# Fitting an antibody Fv to a Rieske domain

The target, a Rieske (2Fe-2S) domain-containing protein from Pseudomonadota: MHQACAFARLCKAGDVADGQAIKVEKNGLTLAVFNIQGEYFVTNDTCTHGPGSLSEGYIEGDVVECDFHNGSFNIKTGEVVAPPCMIPLKTYKTRVEDGEVSIEIDGE

The starting antibody Fv: VH: EVQLVESGGGLVQPKGSLKLSCATSGFTFSDYRMHWVRQAPGKDLEWVARIRTKSNNYATYYAASVKDRITISRDDSQSMLYLEMNSLRSEDTAMYYCVRGPPPSPKKFDDFWGQGTTLTVSS VL: EIQMTQTTSSLSASLGDRVTISCRASQDIVITVNWYQQQPDGAVKLLIYYASNLQSGVPSRFSGSGSGTDYSLTITNLEQEDIATYFCQQIYTQYFTFGGGTKLEIK

The predicted pose of the binder on its target:
């Protein structure tokens, strides 16, 4: 039996300026929503090294650096780019429809 | 081809002020984080300040020893880095190096150091 | 503030020797350490970044290692131009600190 894919709505696309991110709390998740040159990407907000918030981090191109430690990740893939980060970020499949940013979630 | 040329050093009286400059060439200055490192005669290297790029709102960080007396700034249109120093003390006597910081990953770590300029605060 | 300690301030060695310079961080810095060479005339260059990566143009007789709090720079086949002071630097946070330096002399 295939579970139907559903999308959880996070924010308006216009809430996130180009080259920036916002924090969104939805369905028990704390997420970072990134706008990179008009494309939207969503990851967990908490740096895997801790305790930093990636929505408050430094973005250059496709890379976000934690504002507390100098570790960094690729925003599109969640892969670690620089130490001290060693564990990849969780990323989410993202859609923009009617000016709304949403992520795919599994059914129950 | 990368060049960092510091200037503006010299002899200054205690409690005086000075502005150091670093003229850069051979790379896209606006893409790089920049910082200043100093070395008192016969002493260790001491990181002083750094400044991030425009995409990071030019965020600045200062060593505790110089906080509130020193301002780092940059002019991306002229490819210039600055260090404005106020309330100078004898312990500020040092060689001051302009340093090109690493670009964001995945790029290779790529620090580059100028030759330095000497600041002497008279005793 | 993260302190970087180089307990050996001066080291004497012979040409052709293998030398190891140590650096200890006051906390785990997860390989976020660089090594610099300062020539007697004051010129500074990067040798090693992120504990073990050799900077382009640096001879392969230089190497770096370590993890956690303990890091080292190794020079093999010591040459006259290696007379210099060697500094470790942490880049773990936004606030950098250098070790006290190790001056290498040829006896």
């Amino acid at each position: 039996m295939h579970q139907a894919c559903a999308f959880a709505r996070l924010c308006k696309a216009g809430d996130v300026a180009d080259g920036q991110a916002i924090k969104v709390e939805k369905n028990g998740l704390t997420l970072a929503v990134f706008n990179i040159q008009g494309e939207y990407f969503v990851t967990n907000d908490t740096c895997t090294h801790g305790p930093g918030s990636l929505s408050e981090g430094y973005i250059e191109g496709d890379v976000v650096e934690c504002d507390f430690h100098n570790g960094s990740f690729n925003i599109k893939t969640g892969e670690v780019v620089a130490p001290p980060c060693m564990i990849p970020l969780k990323t989410y499949k993202t859609r923009v429809e009617d000016g709304e940013v949403s992520i795919e979630i599994d059914g129950e | 081809e990368v060049q960092l040329v510091e200037s503006g050093g010299g002899l200054v009286q205690p409690k005086g002020s000075l502005k150091l400059s670093c003229a850069t060439s051979g790379f896209t200055f606006s893409d790089y984080r920049m910082h200043w490192v100093r070395q008192a005669p016969g002493k260790d290297l001491e990181w002083v300040a750094r400044i991030r790029t425009k995409s990071n709102n030019y965020a600045t960080y200062y060593a505790a020893s110089v906080k509130d007396r020193i301002t780092i700034s940059r002019d991306d249109s002229q490819s210039m880095l600055y260090l404005e120093m106020n309330s100078l003390r004898s312990e500020d006597t040092a060689m001051y190096y302009c340093v090109r910081g690493p670009p964001p990953s995945p790029k290779k770590f790529d620090d580059f150091w100028g030759q330095g300029t000497t600041l002497t605060v008279s005793s | 503030e993260i302190q970087m300690t180089q307990t050996t301030s001066s080291l004497s060695a012979s040409l052709g020797d293998r030398v190891t310079i140590s650096c200890r961080a006051s906390q785990d810095i997860v390989i976020t350490v660089n090594w610099y060479q300062q020539q007697p005339d004051g010129a500074v260059k990067l040798l090693i970044y992120y504990a073990s990566n050799l900077q382009s143009g640096v001879p392969s007789r230089f190497s770096g290692s370590g993890s956690g709090t303990d890091y080292s720079l190794t020079i093999t086949n010591l040459e006259q131009e290696d007379i210099a002071t060697y500094f470790c630097q942490q880049i773990y946070t936004q606030y950098f600190t250098f070790g006290g330096g190790t001056k290498l002399e040829i006896k």

The heavy chain faced a target strand region bearing Y58, E60, V63 and E65. The light chain met target loops carrying H49, H69, N70, P83, P84 and M86. Residues are numbered sequentially along each chain, without an antibody numbering scheme. Nothing here was measured: every structure and outcome was computed. Each variant was built on, and compared with, the best design so far, called the template.

## The acidic strand and its neighboring loops

Binding-wise, the heavy P104→L + light T93→E variant was predicted to be improved. Proline had touched only target E60, whereas leucine also reached V63 and E65. Light E93 kept the backbone hydrogen bond to target N70, though a few contacts elsewhere disappeared. The leucine's wider packing was a plausible but unisolated cause. Both replacements entered the template.

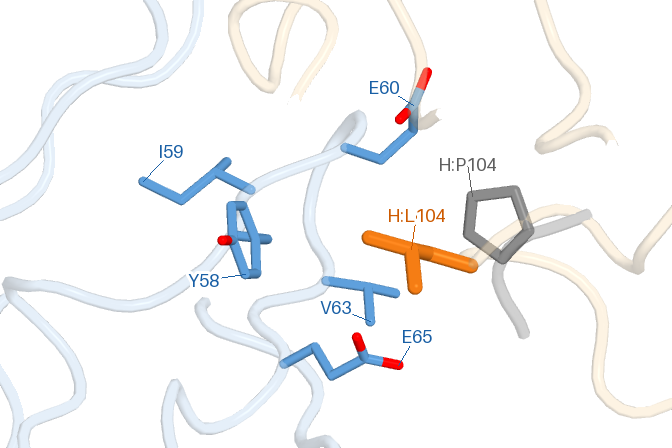
Heavy P104→L near target E60, V63 and E65, with the old side chain gray, the new one orange and target residues blue. Only one of the repeated predictions is pictured each time, with dashes for its possible hydrogen bonds; some don't hold up in repeat predictions, and the text doesn't count them.

Next came heavy R52→Y, whose predicted binding was stronger than the template's. Arginine had packed against target Y58 and formed a salt bridge with E65. Tyrosine kept the packing and hydrogen-bonded to E65 instead. A rigid aromatic ring may suit Y58 better while its hydroxyl still satisfies the carboxylate. This replacement was carried forward.

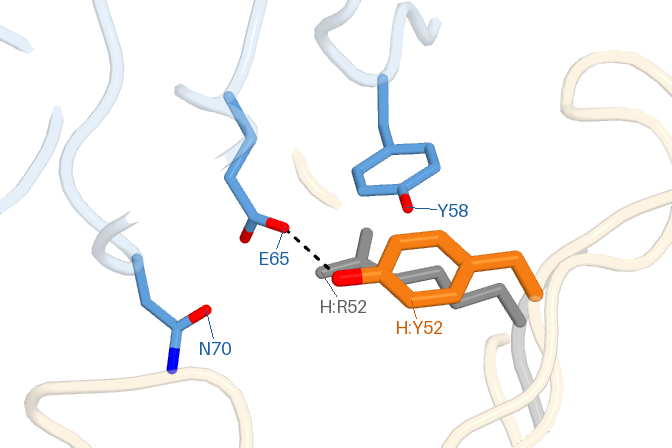
Heavy R52→Y beside target Y58, E65 and N70.

As a result of heavy L104→F + heavy S105→L + light Y92→D + light F96→L, computed affinity fell sharply. Heavy F104 lacked the leucine's contacts in the template with target Y58 and I59, and heavy L105 only grazed V63, where serine had packed. Light D92 lost the tyrosine's hold on target H49 and H69, while light position 96 stayed peripheral. Poorer fit on both chains probably outweighed a few new contacts elsewhere.

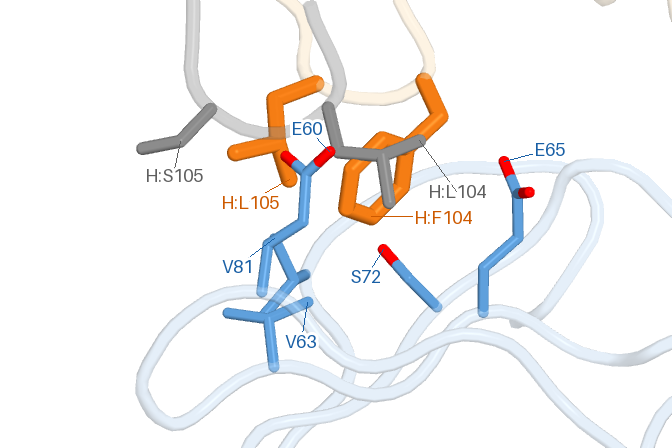
Heavy L104→F + S105→L near target E60, V63, E65, S72 and V81, with the template laid onto the variant's pose.

There was reason to expect that heavy R50→G + heavy S105→V + light Y50→R + light E93→N made binding much weaker. No reliable complex emerged. The replacements removed a light-chain ring from target P83, altered the residue against target V63 and stripped a heavy-chain arginine near target N70, but none could be blamed individually.

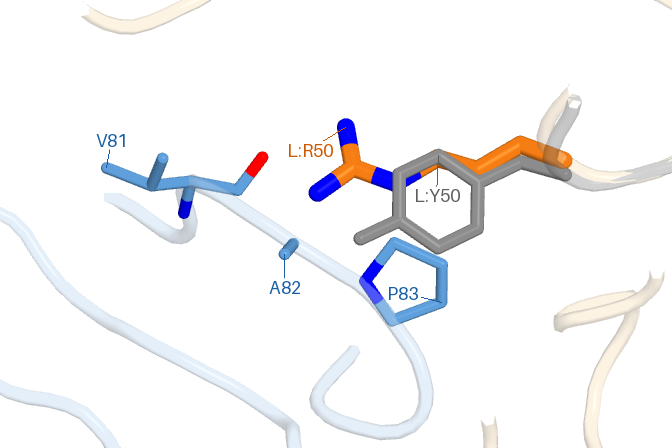
Light Y50→R near target V81, A82 and P83, drawn on the template's pose.

## The proline-rich loop and the third CDRs

Against the template, light V30→T likely tied on predicted binding. Threonine is branched like valine and packed against the same target residues, P84 and M86. Shape apparently mattered more here than the exchange of a methyl for a hydroxyl. The template kept valine.

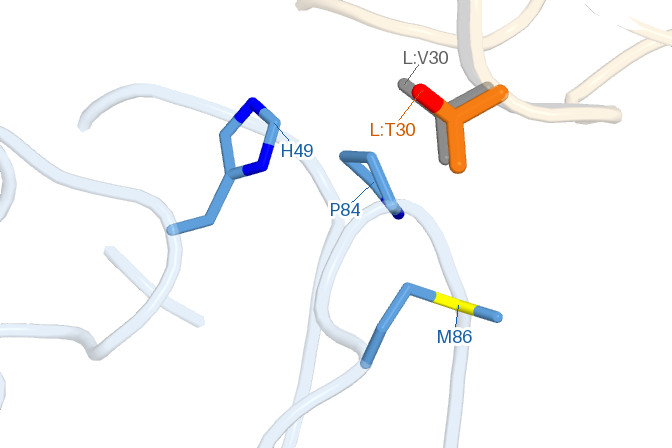
Light V30→T beside target H49, P84 and M86.

For heavy S55→A + heavy L104→R + light Y92→P + light F96→Y, modelled binding was severely impaired. The model found no dependable pose. Heavy S55 and light F96 had been marginal, making the other two replacements likelier suspects. Arginine may have fitted the leucine's space poorly despite the nearby acids, and proline offered neither the tyrosine's ring nor a backbone NH.

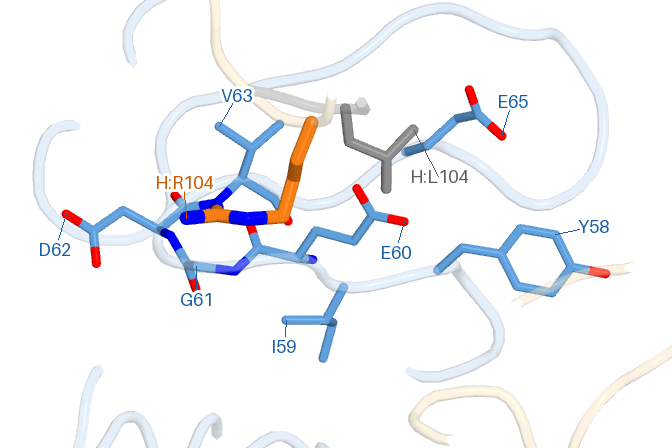
Heavy L104→R against target Y58, E60, D62, V63 and E65, drawn on the template's pose.

The heavy G101→E + heavy K108→T + light V30→T + light Y50→W variant was predicted to bind more strongly than the template. Light W50 added target A82 to the tyrosine's contact with P83, and light T30 packed as valine had. Neither heavy position touched the target steadily, yet heavy R50 gained a salt bridge with target E65 and heavy S105 a hydrogen bond to target D62. An indirect adjustment of the CDR-H3 loop was one possible explanation. All four replacements joined the template.

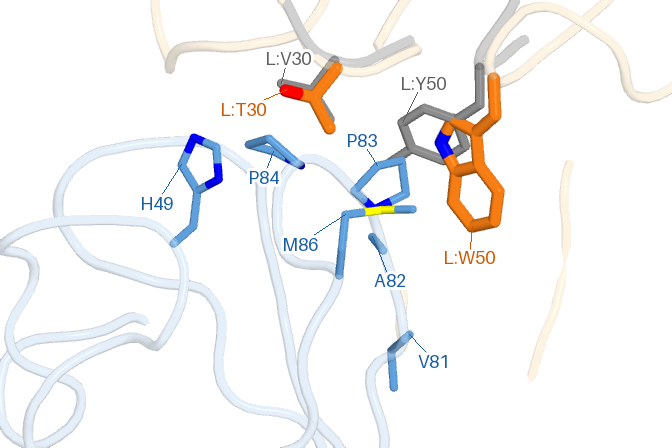
Light V30→T + Y50→W around target H49, A82, P83, P84 and M86.

## The glutamate pair and the histidines

With heavy R50→K, predicted affinity decreased. Arginine had both formed a salt bridge with target E65 and hydrogen-bonded to N70, whereas lysine merely brushed N70. Since the charge was conserved, the longer reach and multiple donors of the guanidinium group probably mattered. Arginine stayed.

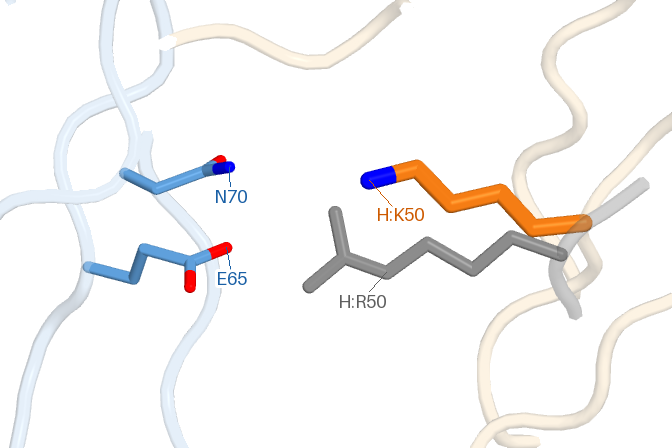
Heavy R50→K near target E65 and N70.

Heavy R33→G + heavy Y52→G + light I31→P + light Y92→F was expected to weaken binding greatly. The glycines gave up heavy R33's salt bridges with target E60 and E65, along with heavy Y52's packing on target Y58 and bond to E65. Neighboring heavy-chain contacts also rearranged. Light P31 still touched target P83, and light F92 kept its packing but lost the hydrogen bond to target H49. The larger heavy-chain losses seemed the likelier cause.

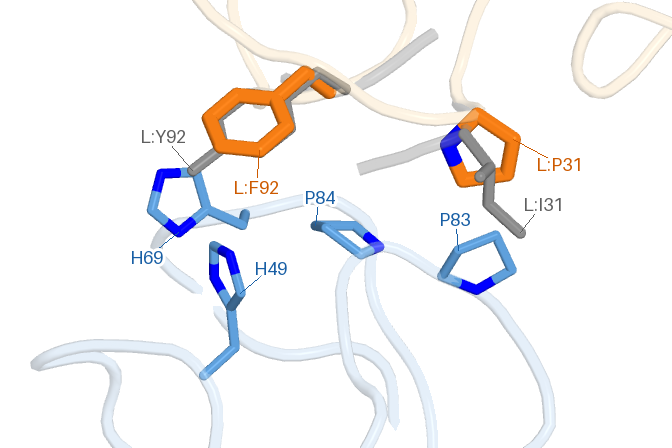
Light Y92→F + I31→P beside target H49, H69, P83 and P84.

Against the template, heavy R33→D + heavy R50→T likely lost by a wide margin on computed binding. No convincing arrangement of the complex was found. Both arginines had paired with target glutamates, so removing them and placing a carboxylate near E60 and E65 probably turned attraction into repulsion.

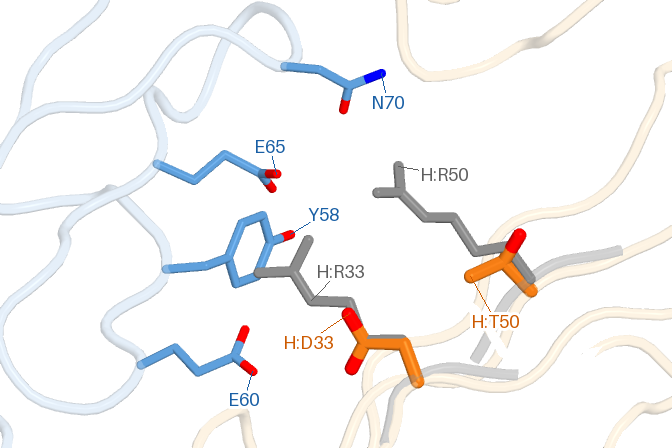
Heavy R33→D + R50→T near target Y58, E60, E65 and N70, drawn on the template's pose.

Binding by the heavy N56→A + light T30→L + light Y92→Q + light F96→Y variant was predicted to be impaired. Heavy A56 lost the hydrogen bond to the backbone of target I59, though heavy S55 picked one up. Light L30 no longer touched target M86, and light Y96 remained marginal. Light Q92 kept the backbone bond to target N70 but left H49, suggesting that a polar side chain could not stand in for the ring.

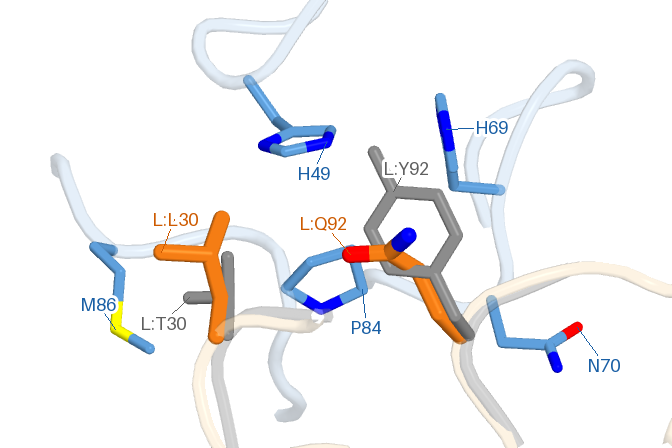
Light Y92→Q + T30→L around target H49, H69, N70, P84 and M86.

## Around P83 and the edges of the site

The reversal light W50→Y gave predicted binding on par with the template's. Tyrosine lost target A82 but kept P83, so either ring seemed sufficient against that proline. The earlier four-replacement gain therefore probably owed little to tryptophan and, given the neutral light V30→T, more to the heavy-chain changes. The template retained tryptophan.

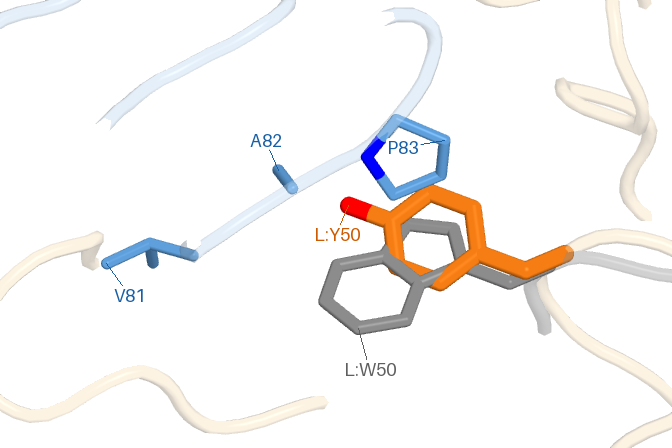
Light W50→Y beside target V81, A82 and P83.

After heavy P103→L + light I31→V, computed affinity held. Heavy P103 had scarcely reached target E60, and leucine made no lasting contact. Light V31 still packed against target P83, suggesting that isoleucine's extra carbon was dispensable. Neither replacement was adopted.

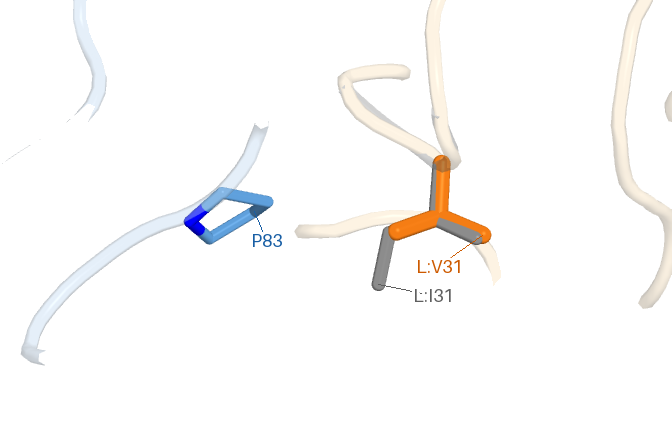
Light I31→V beside target P83.

There was reason to expect much weaker binding from heavy L104→P + light Q94→N. Proline kept target V63 but lost E60, and neighboring heavy S105 lost both D62 and V63 on the target. Light Q94 had hydrogen-bonded to the backbone of target D67 and packed against H69, which the shorter asparagine failed to do. Lost reach on either chain could have been responsible.

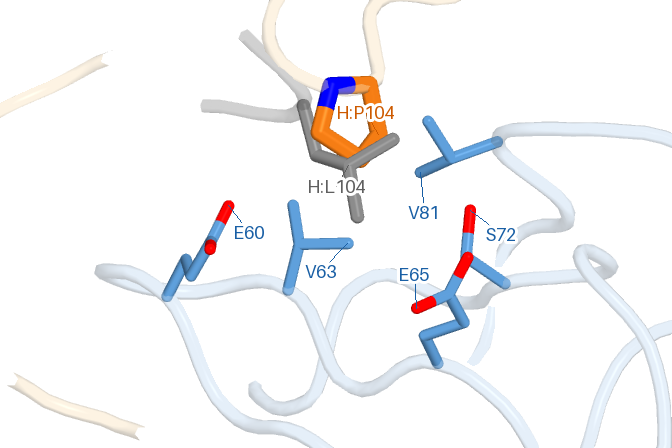
Heavy L104→P near target E60, V63 and E65.

Compared with the template, light T30→S + light T32→D likely lost heavily on predicted binding. Light S30 no longer touched target M86, and light D32 gave up target P84. The bonds from heavy R50 to target E65 and heavy S105 to target D62 also vanished. Losing two methyl groups and putting a charge against nonpolar prolines may have unsettled the whole interface.

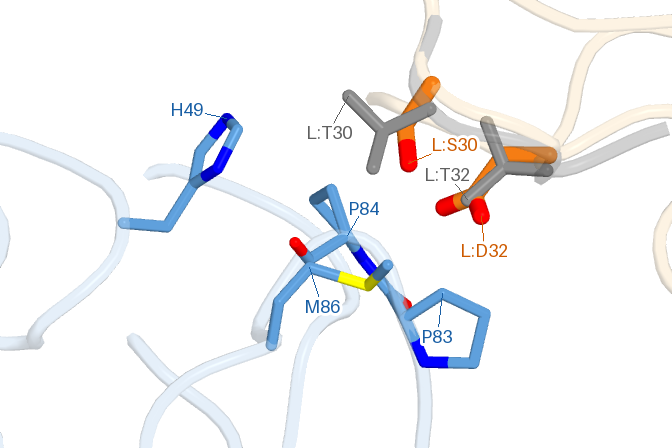
Light T30→S + T32→D around target H49, P83, P84 and M86.

For heavy S55→Y, modelled binding was essentially unchanged. Serine had skimmed target Q20 and I59, and tyrosine only skimmed I59. At this edge the ring apparently found little to pack against, and the template kept serine.

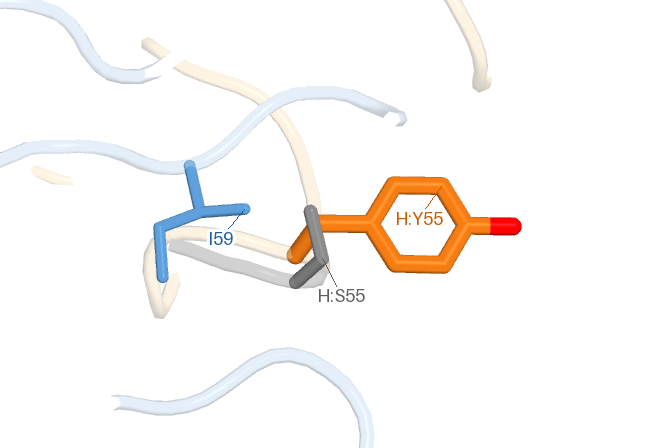
Heavy S55→Y near target I59.

## The whole interface

The best design carried heavy R52→Y + G101→E + P104→L + K108→T and light V30→T + Y50→W + T93→E. It had a confidently modelled interface and was predicted to bind far better than the starting Fv.

Its sequences: VH: EVQLVESGGGLVQPKGSLKLSCATSGFTFSDYRMHWVRQAPGKDLEWVARIYTKSNNYATYYAASVKDRITISRDDSQSMLYLEMNSLRSEDTAMYYCVREPPLSPKTFDDFWGQGTTLTVSS VL: EIQMTQTTSSLSASLGDRVTISCRASQDITITVNWYQQQPDGAVKLLIYWASNLQSGVPSRFSGSGSGTDYSLTITNLEQEDIATYFCQQIYEQYFTFGGGTKLEIK

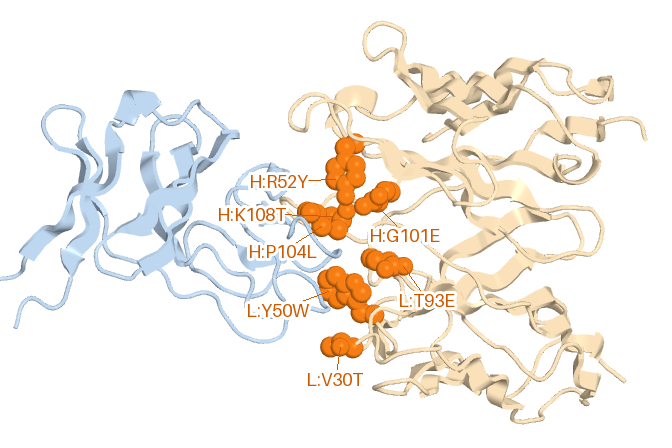
The final complex, with the target pale blue, the binder pale orange and side chains that differ from the start as orange spheres.

On the heavy chain, the predictions favored arginines at 33 and 50 facing target E60 and E65, and tyrosine at 52 serving both target Y58 and E65. Single replacements supported the choices at 50 and 52. Combined changes also pointed to leucine at heavy 104, against target E60 and V63, with a small polar neighbor at 105.

On the light chain, they favored tyrosine at 92 against target H49 and P84, glutamine at 94 reaching target D67, and compact, uncharged, branched side chains at 30 to 32 over target P83, P84 and M86. Most of that evidence came from combined replacements. Either tyrosine or tryptophan served at light 50.

The predictions argued against lysine at heavy 50 and, less directly, against an acid at heavy 33, glycines facing the glutamates, charge against the proline-rich loop and loss of the ring at light 92. Extra bulk at the rim brought no predicted benefit.